# Side-chain swaps in a nanobody against an acyl carrier protein

The target was a Streptomyces acyl carrier protein: MGGRTYMEREEVLGRLQQLCATVLSVPEAAVVPQARLAADLGADSLDFVELEVAVQDTFGVAVDGDERWRKASTVAEVADLLAESEASVGAADVVG

The starting nanobody, numbered sequentially along its chain: EVQLVESGGGLVQAGGSLRLSCVASGITVSNSNLAWYRQPPGNERDWVATILGDSIDYADSVKGRFTVSRDNAKNTLYLQMNSLEPEDTATYYCWDVANKIWGQGTLVTVSS

This is the structural model for those sequences.
Amino acid sequence: MGGRTYMEREEVLGRLQQLCATVLSVPEAAVVPQARLAADLGADSLDFVELEVAVQDTFGVAVDGDERWRKASTVAEVADLLAESEASVGAADVVG
Amino acid sequence: EVQLVESGGGLVQAGGSLRLSCVASGITVSNSNLAWYRQPPGNERDWVATILGDSIDYADSVKGRFTVSRDNAKNTLYLQMNSLEPEDTATYYCWDVANKIWGQGTLVTVSS
Repeated sequence: MGGRTYMEREEVLGRLQQLCATVLSVPEAAVVPQARLAADLGADSLDFVELEVAVQDTFGVAVDGDERWRKASTVAEVADLLAESEASVGAADVVG
Repeated sequence: EVQLVESGGGLVQAGGSLRLSCVASGITVSNSNLAWYRQPPGNERDWVATILGDSIDYADSVKGRFTVSRDNAKNTLYLQMNSLEPEDTATYYCWDVANKIWGQGTLVTVSS
């Protein structure tokens, strides 16, 4: 049971939570999976732009032009999108 | 505008219990991302607990002794503190995560 060839959904979520805490200047404990980025964490339009950049840098996934990214309202929904994208690309082999 | 008012602090002996209240206006406690922090004398504010919906998380130092709850009809967040230790002595603050608003705090002193 080696399971080290791709990033599990749980690991994606954990890294995303840390990233959100840093970009949005909120405690990591406040970044629960059901937290809405705007309503619960205070993200505004500039924060979403910063998150897009940080997500692309961290996960190696291009999210520009993806309307699903803008429609994702919670941390869990973003994690689902990222995990889906990594599964398609063969996760973690893309290193910047 | 968002306003948070803490109360319920006081002097208590080690092993005792207190319940703190945070009355909110300008937000609805039941659907807000809220946290308890504490500031020991002469130290920085430390995270204690966070609540959003059904999700509650606690700092390791208070897990099992402190419980967060709310009364939606009174728009109030509570912190029930049991088995208090002198190390729990601090000013306790309620904090609105999204709006970055602090209450004025309520002092808890635990004597040995």

All structures and outcomes here came from computation, not measurement, and real binding may differ.

1. Ala98→Ser with Lys100→Thr, both in CDR3, was strongly disfavored by the calculation against the starting design, the first parent. Ala98 had rested on the target's Asp40, while Lys100 grazed its Leu24, Ser25, Val26 and Leu41. The variant could not be placed reliably, and either swap may have been responsible.

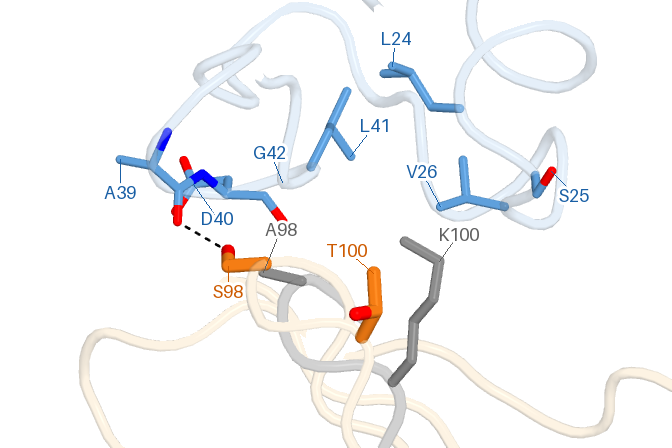
Ala98→Ser and Lys100→Thr near target Val26, Asp40 and Leu41, with old side chains gray, new ones orange and target residues blue. In every panel, a dashed line is a polar contact in that particular model; some don't hold up in repeat predictions, and the text doesn't count them.

2. The calculation heavily disfavored Asn33→Asp in CDR1 paired with Ser55→Lys in CDR2. Asn33 had hydrogen-bonded to the target backbone at Ala30 and Asp40, and Ser55 to the target's Gln34. No dependable complex emerged. Aspartate cannot normally donate a hydrogen bond and might repel Asp40, though the lysine could also have hurt.

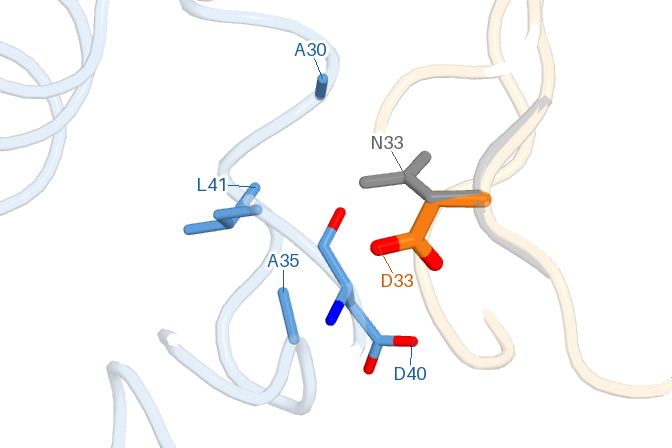
Asn33→Asp, laid onto the parent's pose, near target Ala30 and Asp40.

3. Leu52→Ile and Gly53→Phe in CDR2, together with Ala98→Pro, were favored and gave a new parent. Leu52 had covered the target's Val32, Gln34, Ala35 and Asp40. Phe53 took over that patch, where glycine had made no steady contact, and Ile52 settled on target Ala30 and Val32. Pro98 stayed against Asp40. Two nonpolar side chains now shared the surface, which may have outweighed the loss of hydrogen bonds to Gln34.

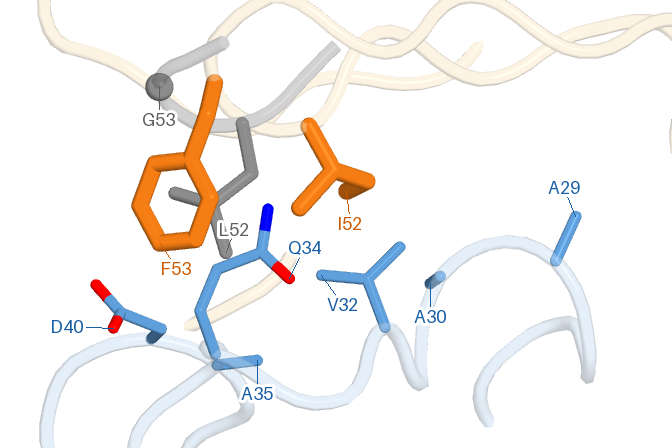
Leu52→Ile and Gly53→Phe beside target Ala30, Val32, Gln34, Ala35 and Asp40.

4. Asp57→Gly in CDR2 plus Val97→Ile in CDR3 was favored, and both were carried forward. Asp57 had lain against the target's Ala29, which glycine only brushed, and the binder's Thr50 shifted from target Pro27 to Ala29. Ile97 met the target's Leu41, as valine had in the parent. Removing a charge beside alanine or adding carbon beside leucine could each have helped.

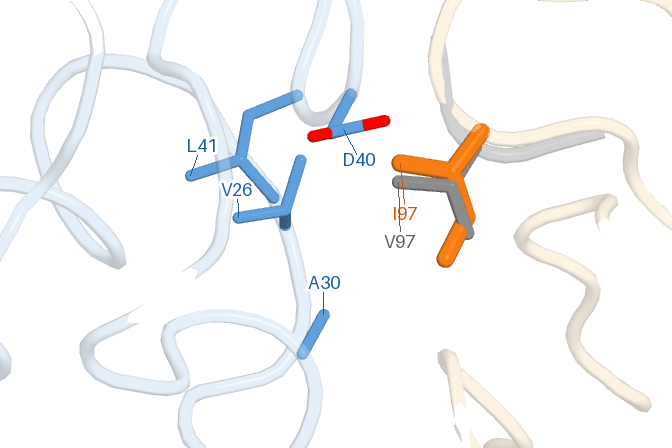
Val97→Ile near target Val26 and Leu41.

5. Phe53→Tyr and Asp54→Tyr, in CDR2, were disfavored. Tyr53 still touched the target's Gln34 and hydrogen-bonded to Asp40, but gave up phenylalanine's packing against Val32, Ala35 and Asp40. Binder position 54 had no steady contact before or after. Broad packing was apparently worth more here than the new hydrogen bond.

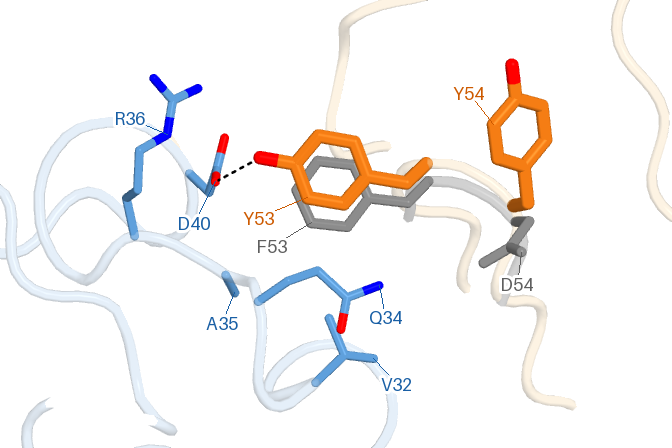
Phe53→Tyr and Asp54→Tyr near target Val32, Gln34, Ala35 and Asp40.

6. Asn33→Tyr combined with Lys100→Phe was sharply disfavored. In the parent, Asn33 hydrogen-bonded to both the side chain and backbone of the target's Asp40, and Lys100 to the backbone of its Leu41. The variant's placement was uncertain. Phenylalanine could not have replaced lysine's bond, and tyrosine may have been too long for its site.

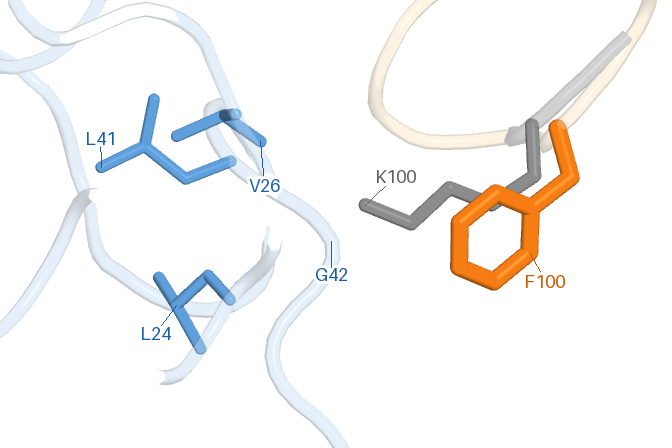
Lys100→Phe, overlaid on the parent's pose, near target Leu41 and Gly42.

7. The calculation strongly disfavored Ile52→Leu with Phe53→Gly. These swaps removed the ring covering the target's Val32, Gln34, Ala35 and Asp40, and no convincing complex remained. Because they restored the starting residues while keeping Pro98, the result suggested that the CDR2 pair mattered to the gain in trial 3.

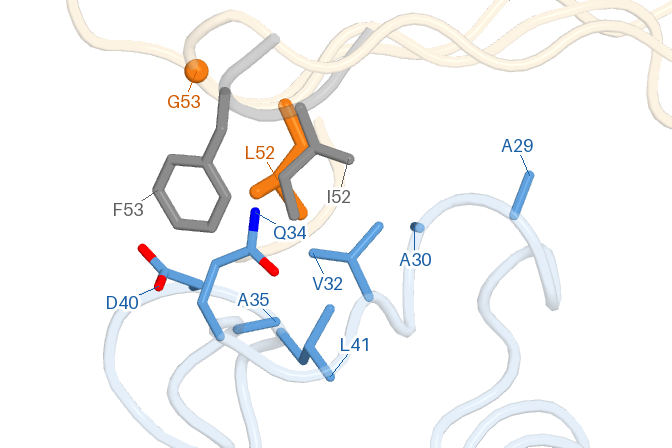
Ile52→Leu and Phe53→Gly beside target Ala30, Val32, Gln34 and Asp40.

8. Thr50→Met and Gly57→Met, both in CDR2, were disfavored by a wide margin. Met50 reached the target's Val26 and Pro27, while Met57 took threonine's place on Ala29 and Ala30. The binder's Trp95 lost target Val26, and Lys100 traded its bond to the Leu41 backbone for a salt bridge with target Asp47. The added bulk seemed to have pushed CDR3 out of position.

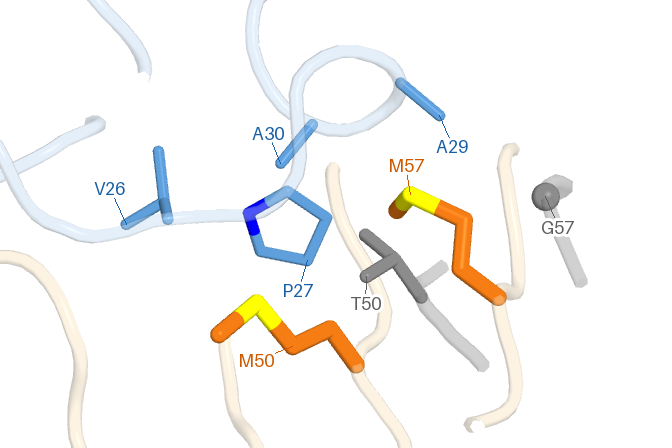
Thr50→Met and Gly57→Met with target Val26, Pro27, Ala29 and Ala30.

9. Ile52→Ser alongside Phe53→Gly was heavily disfavored, and the model found no reliable arrangement. The parent's two side chains had spanned the target's Ala30, Val32, Gln34, Ala35 and Asp40. Serine and glycine probably offered too little surface to cover that patch.

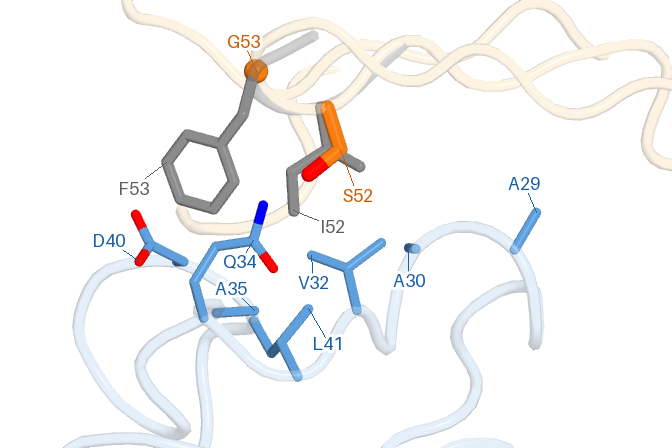
Ile52→Ser and Phe53→Gly, placed on the parent's pose, near target Ala30, Val32 and Ala35.

10. Ile52→Phe with Lys100→Val was also strongly disfavored, leaving the binding geometry unresolved. A ring may have been too large for isoleucine's place on the target's Ala30 and Val32. Valine also lacked the amine to bond with the target's Leu41 backbone, so the cause remained ambiguous.

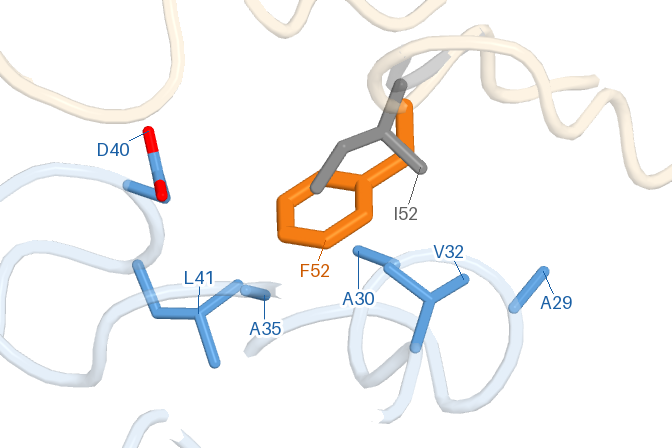
Ile52→Phe, superimposed on the parent's pose, near target Ala30 and Val32.

11. The calculation disfavored the trio Asn33→Thr, Phe53→Gln and Gly57→Ser. Thr33 kept asparagine's contacts with the target's Asp40, and Ser57, like glycine, skimmed its Ala29. Gln53 hydrogen-bonded to target Asp40 and the Gln34 backbone but left Val32 and Ala35. The binder's Ile52 slid from Ala30 toward Ala35 and Asp40, while Thr50 and Trp95 each lost a contact. As in trial 5, extra hydrogen bonds did not seem to repay lost packing.

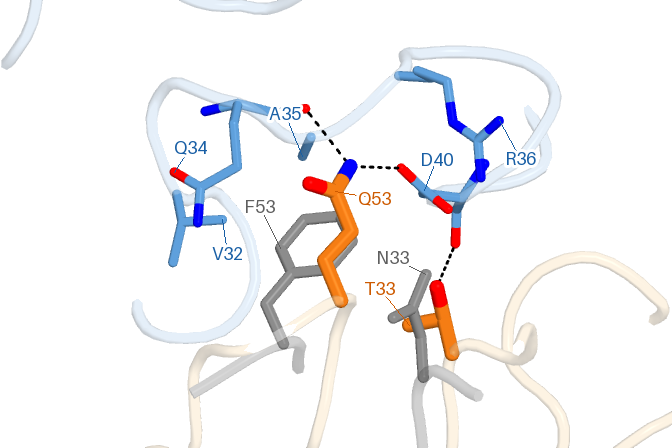
Phe53→Gln and Asn33→Thr near target Gln34, Ala35 and Asp40.

12. Phe53→Lys and Pro98→Tyr were sharply disfavored. Both original rings had lain against the target's Asp40, and without them the complex was poorly defined. Lysine might have complemented that acid, but probably covered the target's Val32 and Ala35 badly, and tyrosine may have crowded proline's site.

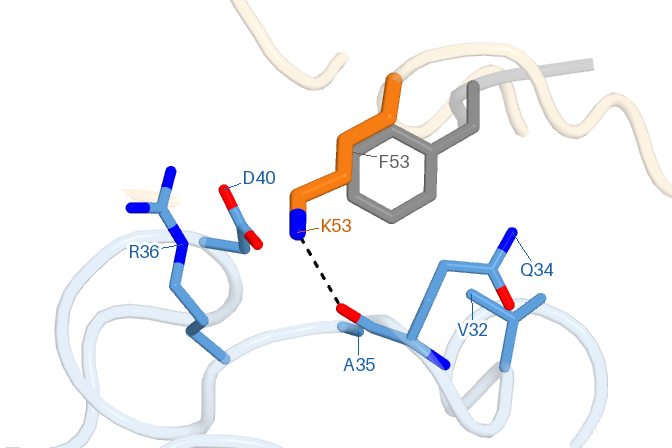
Phe53→Lys near target Val32, Ala35, Arg36 and Asp40.

13. Thr50→Trp together with Ile52→Arg was disfavored by a large margin, with no trustworthy placement. The parent's compact side chains had fitted against the target's Ala29, Ala30 and Val32. Both replacements were much larger, and arginine brought a charge to a nonpolar surface.

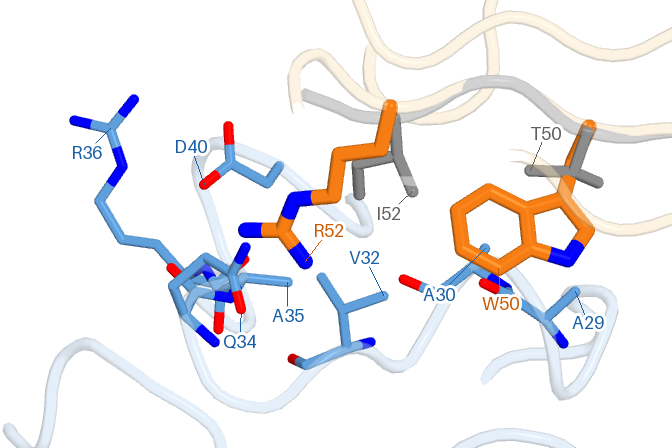
Ile52→Arg and Thr50→Trp, laid onto the parent's pose, near target Ala29, Ala30 and Val32.

14. The calculation heavily disfavored Phe53→Arg, Ile56→Thr and Pro98→Ile, and could not settle on a complex. Ile56, in CDR2, had made no steady target contact. The likelier causes were the loss of phenylalanine's patch around the target's Val32 and Ala35, or of proline's rigid fit against its Asp40.

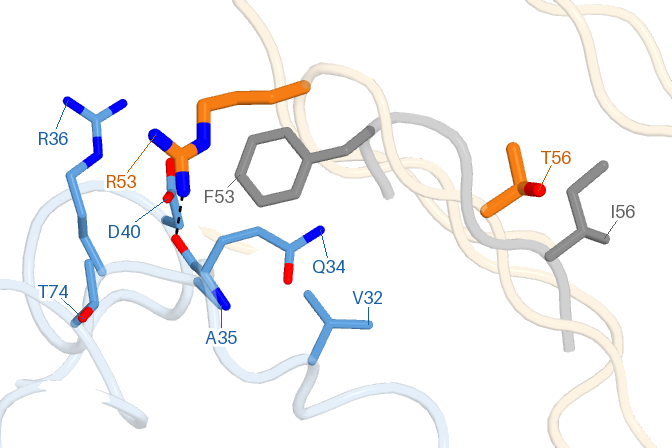
Phe53→Arg and Ile56→Thr with target Val32, Gln34, Arg36 and Asp40.

15. Thr50→Phe, Ile97→Asp and Pro98→Val were strongly disfavored as a set. The original residues had touched the target's Ala29 and Ala30, its Leu41 and its Asp40, respectively, and the variant had no clear binding position. An acid facing leucine, close to Asp40, was a plausible liability, as was more bulk at binder position 50.

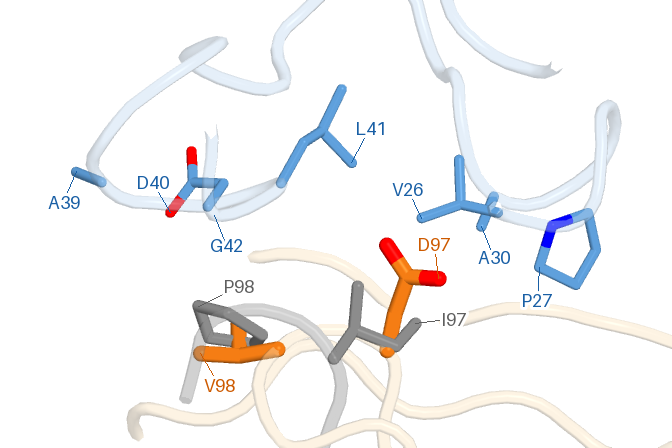
Ile97→Asp and Pro98→Val near target Asp40 and Leu41.

16. Ser32→Thr and Asn33→His, in CDR1, were favored, and this variant became the parent. Binder position 32 had no steady contact in either form. His33 still packed against the target's Asp40 and hydrogen-bonded to its side chain, but lacked asparagine's backbone bond. Histidine can pair well with an acid, though the contacts alone did not explain the gain.

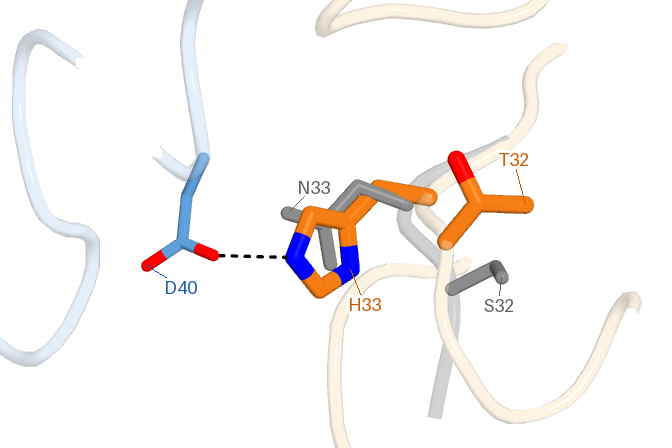
Asn33→His and Ser32→Thr with target Asp40.

17. Gly57→Ser with Trp95→Thr in CDR3 was sharply disfavored. Ser57 grazed the target's Ala29 as glycine had, but Thr95 lost tryptophan's contact with target Val26. The binder's Trp47 and Thr50 both left Ala29, and His33 switched its bond from the Asp40 side chain to the backbone. Pro98 and Lys100 gained contacts with target Ala39 and Gly42. The large ring had probably helped hold the binder's orientation.

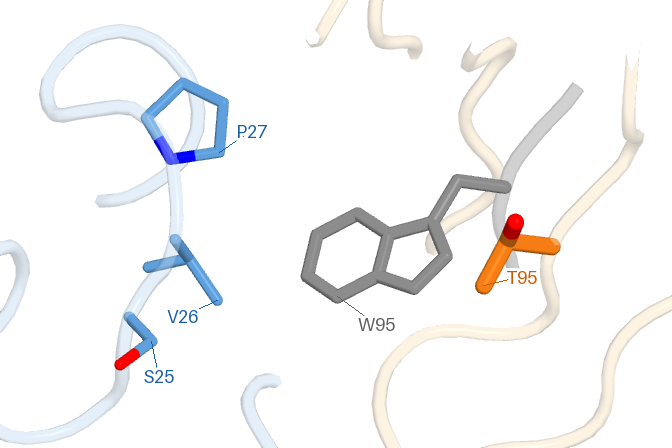
Trp95→Thr near target Ser25, Val26 and Pro27.

The best design came from trial 16. It was strongly favored over the start and had a confidently predicted interface. It carried Ser32→Thr, Asn33→His, Leu52→Ile, Gly53→Phe, Asp57→Gly, Val97→Ile and Ala98→Pro.

Its sequence: EVQLVESGGGLVQAGGSLRLSCVASGITVSNTHLAWYRQPPGNERDWVATIIFDSIGYADSVKGRFTVSRDNAKNTLYLQMNSLEPEDTATYYCWDIPNKIWGQGTLVTVSS

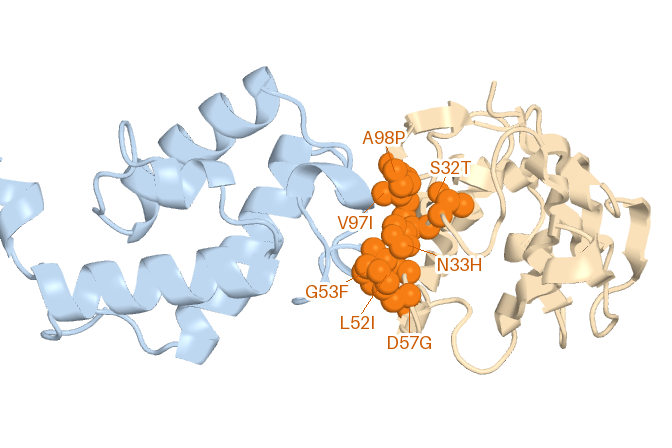
The final complex, with the target pale blue, the binder pale orange and side chains that differ from the start as orange spheres.

For this target, the predictions favored close nonpolar packing, with hydrogen bonds at two sites. In CDR2, that meant phenylalanine at 53 across the target's Val32, Gln34, Ala35 and Asp40, with compact Ile52 and Thr50 along its Ala29, Ala30 and Val32, and glycine at 57. Framework Trp47 covered target Pro27 and Ala29. In CDR3, Trp95 met target Val26, Ile97 met Leu41 and Pro98 rested on Asp40. The hydrogen bonds ran from the binder's His33 to target Asp40 and from its Lys100 to the Leu41 backbone.

The predictions went against variants with polar residues or glycine replacing Phe53, extra bulk at binder positions 50 or 52, acids at 33 or 97, or the loss of Trp95, Pro98 or Lys100. Every trial changed several residues, so these preferences remain inferences from combinations.